A tryptophan, the penultimate residue of the target chain, marked one end of an otherwise largely helical binding site. The target was a hemerythrin-like domain-containing protein from Mortierellaceae, and its partner was an 89-residue minibinder. All structures and binding outcomes described here are predictions, with no experimental measurements behind them.

Target sequence: MNNFHKAYYDHLVAIHNRLRYELRHCLHTLPNCSQQSSLRSTLHKVLQFSSHLQGHHDLEEAIIFPAFAKVTDISHWSHSHEELHSTLDKVRMLARDGLDQKVEDFTENKSKLVEELQNLSDIVLPHLTDEEVLSHPSETIKLWPTEKDMRRAFPWM

Starting binder: HRPRATPRQRRRAREFVRRIAADLDDPDGSVDLSDAERAILQRGVDAAQDGTEEEKRAAGRELKRAEGSPNPNLAMLADQLHYLVFVLR

The predicted pose of the binder on its target:
Amino acid sequence: MNNFHKAYYDHLVAIHNRLRYELRHCLHTLPNCSQQSSLRSTLHKVLQFSSHLQGHHDLEEAIIFPAFAKVTDISHWSHSHEELHSTLDKVRMLARDGLDQKVEDFTENKSKLVEELQNLSDIVLPHLTDEEVLSHPSETIKLWPTEKDMRRAFPWM
Amino acid sequence: HRPRATPRQRRRAREFVRRIAADLDDPDGSVDLSDAERAILQRGVDAAQDGTEEEKRAAGRELKRAEGSPNPNLAMLADQLHYLVFVLR
């Protein structure tokens, strides 16, 4: 079945799964960096992930959440985004600082970055699931009973 | 016709496009993209910033196809930029 409700959900899950993969990859690789090239490569991946997450977050707040807010309560999504802000800023700051440092000088800050990435993970992963639950076709059909109604709410899709 | 974005939404969208443009120009190469992938995103940025309605629509179709890429740097940025090009039409 390829109706718009399913297409919207499949797109969201695809985006979320890329974010999940990137985050888990960063959490796996960063603690194990012992060489300068692997540290620099991993810090770039952390910054790439952070940019992707920030962009997804900004997109949701600017346009997606207002469309949902017209038809249902999404205050818990907005609250989760507020919780992410400080942690994501710390992650970016530590990663950017690390690009200018030698691996032997980054040990303490690497531990802090791993900790902040874990903190971010503890907030992000449940939040992505919460979005997927409400965005599932069995729920969005209640909000927009026809494909036409939902296409009107999300015309770029 | 679709609802138009508010002035605040359009301002945020322009700021977002500038961030993507800066990421593409970063000499430290923080965004892992091939030359071809970078060109796709750069055309999207150009269309969002200075494109006509028709140029923005054409860029949107190209970006929509790029959303299927196995490279998350292309796919994620293409998805975001496709949306921004649409908002700025």

Binder helix 5 ran from the target's Gln48 and His52, past Ile15 and Leu59, to that tryptophan, Trp156, while helix 1 lay along target Ser51, Gly55 and Asp58. Each variant was made from, and compared with, the incumbent, meaning the best design up to that point. All substitutions were in the binder.

## D79I in helix 5

Judged against the starting design, the D79I variant's predicted hold on the target was neither firmer nor looser. Binder Asp79 had hydrogen-bonded to target His11 and rested against Ile15. Isoleucine, whose side chain cannot form hydrogen bonds, kept only the Ile15 contact, so the bond appeared dispensable in this setting. The starting design remained the incumbent.

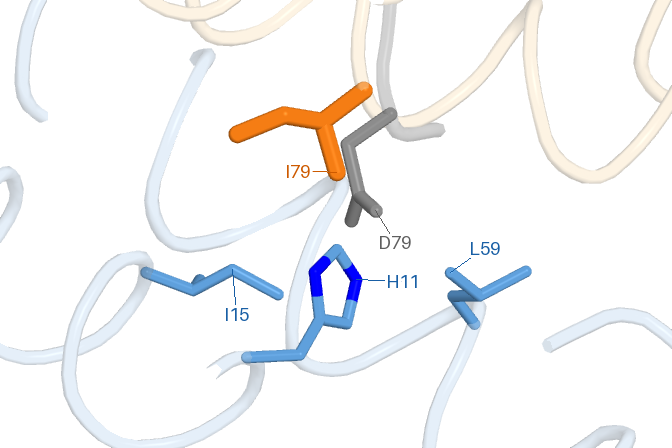
D79I beside target His11, Ile15 and Leu59, with the old side chain in gray, the new one in orange and target residues in blue. Throughout, dashed lines are the polar contacts of just the one model drawn; the text counts only contacts that most of the models share.

## F86W in helix 5

Modelled binding after F86W was about the same, and the substitution was not retained. Both aromatic side chains lay against target Pro155 and Trp156. The larger ring found no new partner, and an added contact between binder Pro72 and target Glu22 brought no evident benefit.

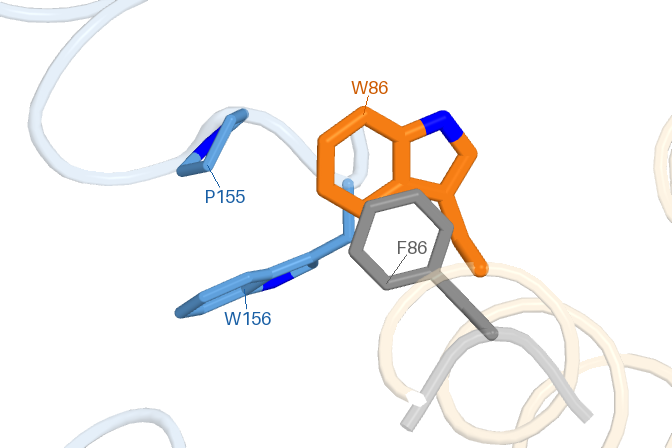
F86W with target Pro155 and Trp156.

## Y83V in helix 5

Applied to the incumbent, Y83V strongly favored predicted binding and was carried forward. Valine met the same hydrophobic target residues as tyrosine, Leu59 and Trp156. Elsewhere, binder Gln9 gained contact with target Ile63, binder Arg12 a salt bridge to target Glu61, and binder Asp28 a backbone hydrogen bond to target His44. The smaller side chain may have let the whole binder settle more closely.

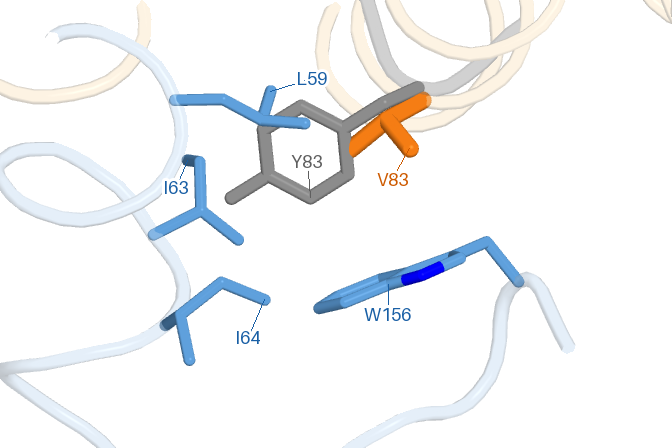
Y83V among target Leu59, Ile63, Ile64 and Trp156.

## S69D in the loop before helix 5

The S69D variant was predicted to hold the target about as firmly as the incumbent, and was set aside. Binder residue 69 bonded to target Arg18 through the backbone both before and after, and the added negative charge produced no salt bridge. Binder Asp23 lost its hydrogen bond to target Ser51, and binder Asp28 its polar links to target Arg40 and His44, without apparent cost.

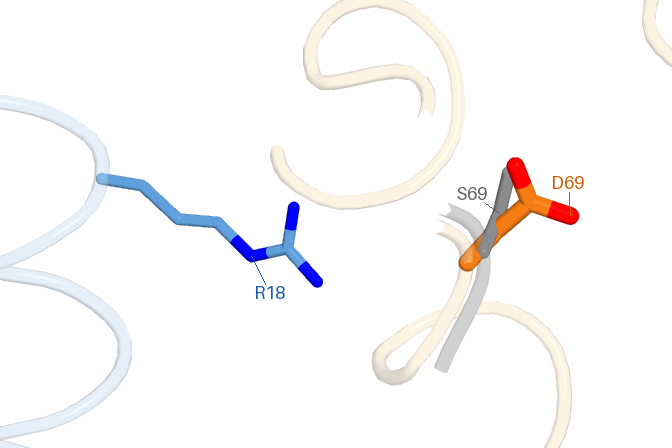
S69D with target Arg18.

## D79L in helix 5

Computed binding after D79L was far weaker, so the binder kept Asp79. Leucine replaced the hydrogen bond to target His11 with a nonpolar contact and still touched Ile15, while binder Ser69 lost its backbone bond to target Arg18. Loss of the His11 bond alone was an unlikely explanation, since isoleucine had been tolerated. Leucine's different branching may have fitted poorly, or the position may have become more demanding once binder Val83 was present.

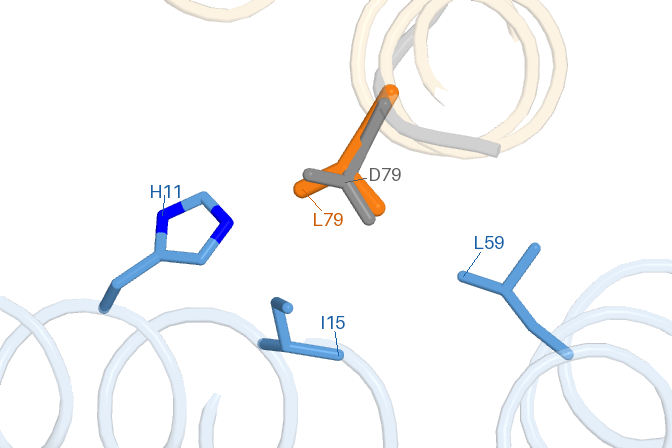
D79L beside target His11, Ile15 and Leu59.

## D28H in helix 2

D28H was binding-neutral in the model and was not adopted. Binder Asp28 had formed a salt bridge with target Arg40 and a backbone bond to His44, while touching His44 and Leu99. Histidine gave up those polar links and lay against target His44, Arg96 and Leu99, perhaps an even exchange. The bond from binder Ser69 to target Arg18 disappeared here too, which argued against it as the sole cause of the D79L result.

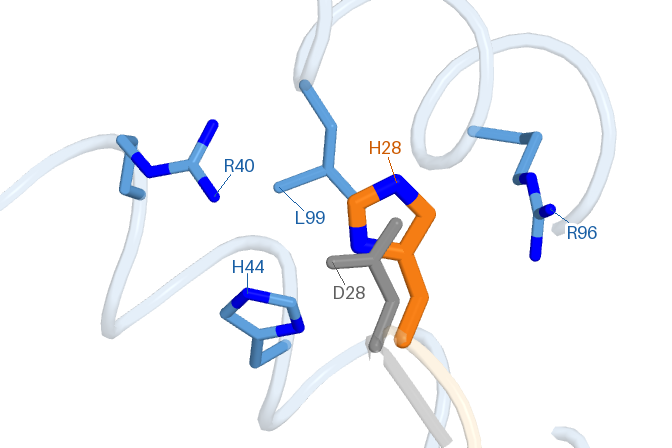
D28H among target Arg40, His44, Arg96 and Leu99.

## S69Q in the loop before helix 5

Relative to the incumbent, S69Q neither tightened nor loosened the expected hold, and serine stayed. Glutamine preserved the backbone bond to target Arg18, as aspartate had, consistent with an interaction that depended little on the side chain. Small gains elsewhere accompanied the same losses at binder Asp23 and Asp28 seen with S69D.

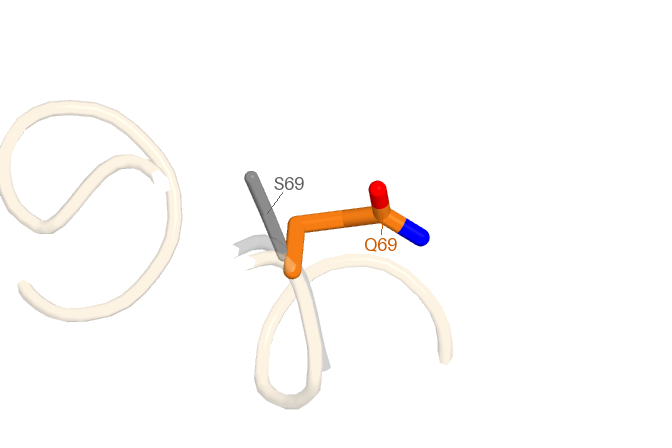
S69Q, with no target residue near enough to be drawn.

## R2P near the amino terminus

Predicted binding after R2P was essentially unchanged, and the incumbent stood. Binder Arg2 had no stable partner in the incumbent, whereas proline reached target Pro155. Binder Pro3 also met target Arg152, but the salt bridge from binder Arg12 to target Glu61 was lost. These changes may have been minor or may have cancelled.

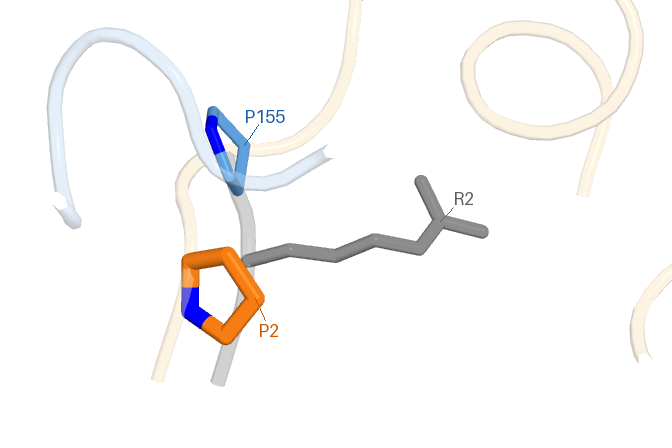
R2P with target Pro155.

## D28Q in helix 2

Introduced into the incumbent, D28Q was neutral for computed binding and was not kept. Glutamine maintained none of the aspartate's contacts with target Arg40, His44 and Leu99, and hydrogen bonds from binder Gln9 and Asp32 also lapsed. Together with D28H, this suggested that position 28 contributed less than its contacts implied.

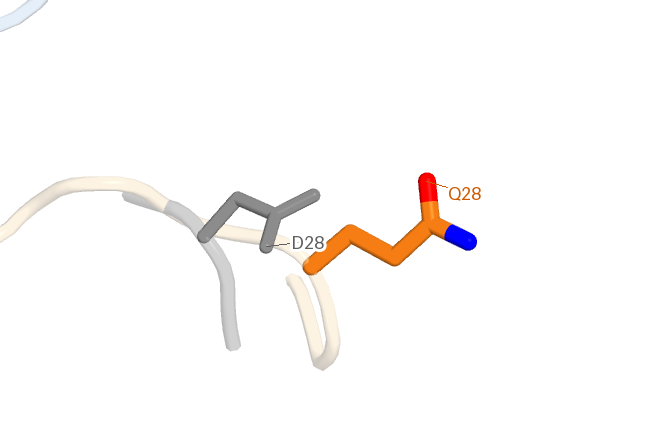
D28Q, with the old binder laid onto the new pose and no target residue close enough to be drawn.

## L77V in helix 5

Judged against the incumbent, the L77V variant's predicted hold was firmer, and it became the new incumbent. Binder Leu77 had pressed against target His52, which valine only grazed. Binder Asp23 also lost its bond to target Ser51, and binder Asp28 its backbone bond to target His44 and its contact with Leu99. The contacts thus did not explain the gain, although a shorter side chain may have relieved crowding near target His52.

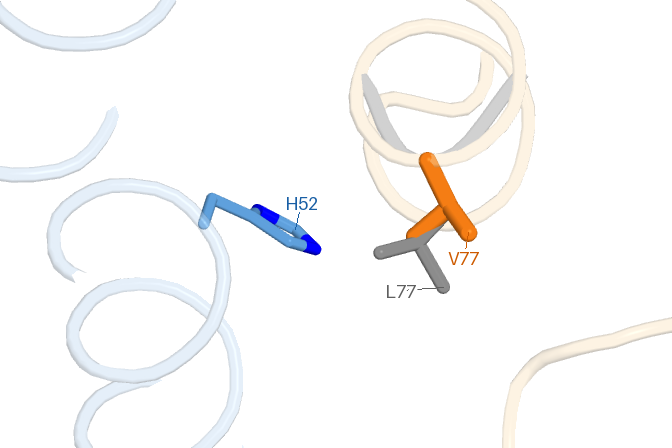
L77V with target His52.

## V83Y in helix 5

Modelled binding after the reversion V83Y was weaker, so valine was retained. Tyrosine kept the contacts with target Leu59 and Trp156, reached Met157 and hydrogen-bonded to His11, while binder Gln9 lost its bond to the backbone of target Ala62. Valine had now been preferred in two backgrounds, suggesting that accommodating the ring cost more than its extra contacts returned.

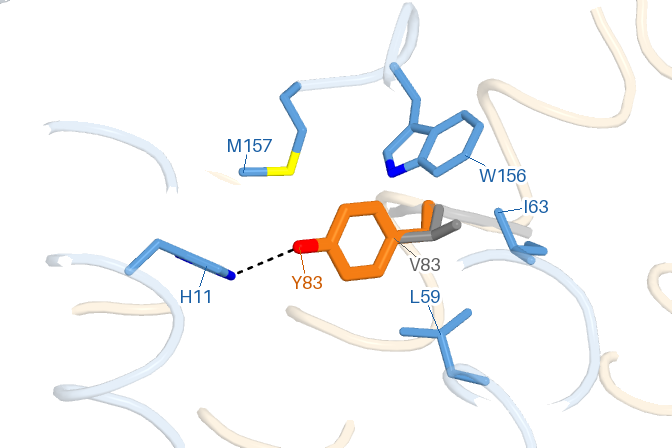
V83Y among target His11, Leu59, Ile63, Trp156 and Met157.

## D23A in helix 1

D23A neither favored nor disfavored predicted binding and was left out. Binder Asp23 had only brushed target Ser51 in this incumbent, so probably little was lost when alanine made no lasting contact. Binder Asp28 meanwhile switched its salt bridge from target Arg40 to Arg96.

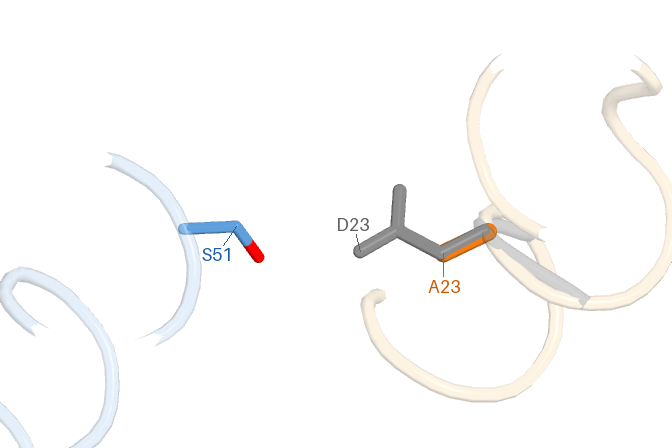
D23A with target Ser51.

## H1D at the amino terminus

The H1D variant's computed hold roughly matched that of the incumbent, which stayed in place. Neither histidine nor aspartate engaged the target consistently, as might be expected at the end of a terminal loop.

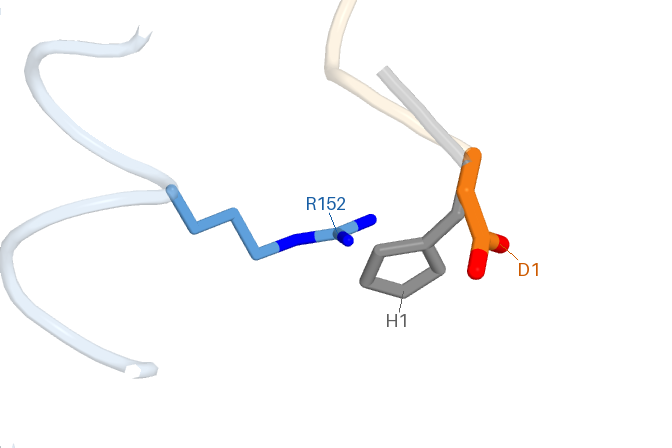
H1D with target Arg152.

## F16I+G29I in helices 1 and 2

Predicted binding after F16I+G29I was stronger, and both substitutions were carried forward. Binder Phe16 had covered target Gly55, Asp58 and Leu59, whereas isoleucine touched only Asp58. Binder Gly29 had lacked a regular partner, but Ile29 leaned on target Gln48 and made a backbone hydrogen bond to it.

Elsewhere, binder Arg19 met target Gln54, binder Asp23 regained its bond to target Ser51, and binder Asp26 formed a salt bridge with target Arg96, while binder Gln9, Asp28 and Glu67 lost polar links. Reduced bulk at position 16, new packing at position 29 or both could have been responsible, as neither substitution was tested alone.

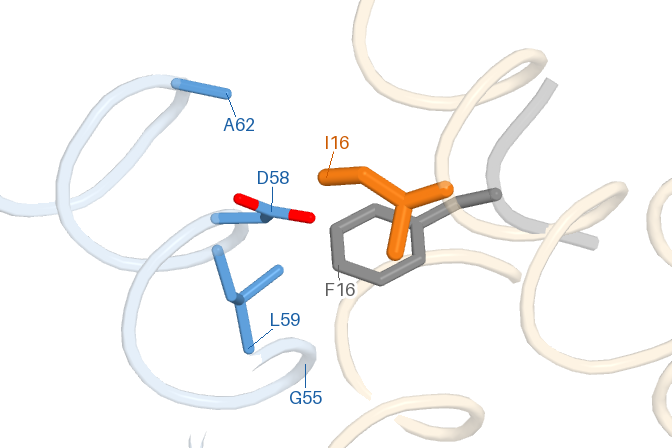
F16I, from the F16I+G29I variant, with target Gly55, Asp58, Leu59 and Ala62.

## H82F in helix 5

Applied to the incumbent, H82F was predicted to be binding-neutral, and histidine was kept. Binder His82 had rested against target Trp156 and hydrogen-bonded to its backbone. Phenylalanine preserved only the packing, so either the bond mattered little or the more hydrophobic ring compensated for it.

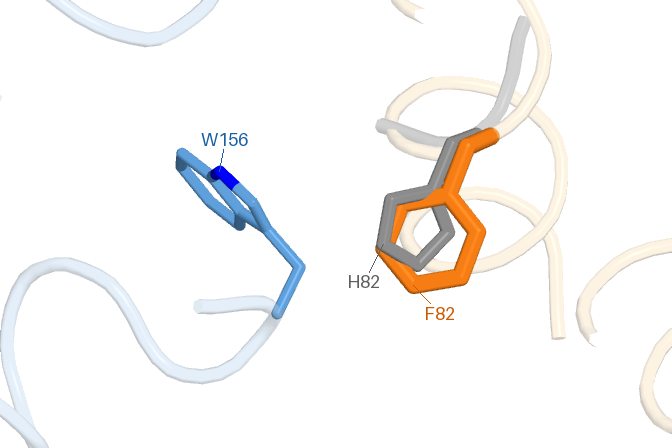
H82F with target Trp156.

## The resulting interface

The best design combined F16I+G29I+L77V+Y83V. It was predicted to bind far better than the start, and its interface was modelled with confidence.

Final binder: HRPRATPRQRRRAREIVRRIAADLDDPDISVDLSDAERAILQRGVDAAQDGTEEEKRAAGRELKRAEGSPNPNLAMVADQLHVLVFVLR

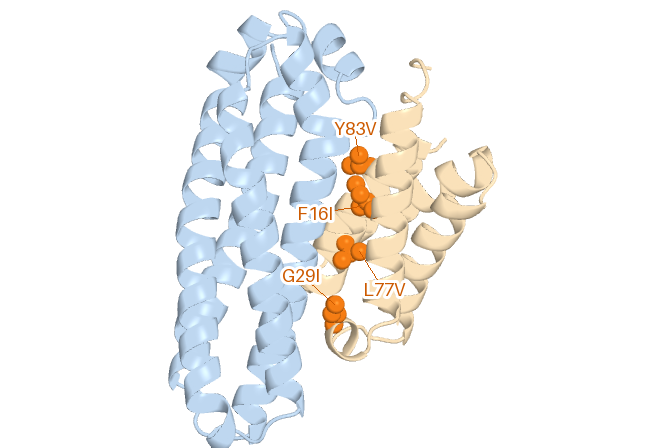
The final complex, with the target in pale blue, the binder in pale orange and the side chains that differ from the start as orange spheres.

The predictions favored a binder whose helix 5 carried the core of the interface. Its hydrophobic side chains followed the target's nonpolar surface: Met76 at target Ile15 and Leu19, Val83 and Leu84 at target Leu59, and Val87 at target Ile63. Aromatic residues at positions 82 and 86 met target Trp156, with some latitude in the choice of ring. Binder Asn73 and Gln80 supplied hydrogen bonds around target His52, and on the flanks binder Arg19 paired with target Asp58 while acidic residues faced target Lys45 and Arg96. Many of these positions were never varied, so their roles were inferred from the structure alone.

Among the positions tested, the predictions favored compact valines at 83 and 77, and isoleucines at 16 and 29 taken as a pair. They were largely indifferent to the substitutions tried at 1, 2, 23, 28 and 69. The choices to avoid were tyrosine at 83, leucine at 77 and leucine at 79, where aspartate was retained. Along helix 5, the modelled target appeared to reward side chains that fitted compactly over those that simply touched more of its surface.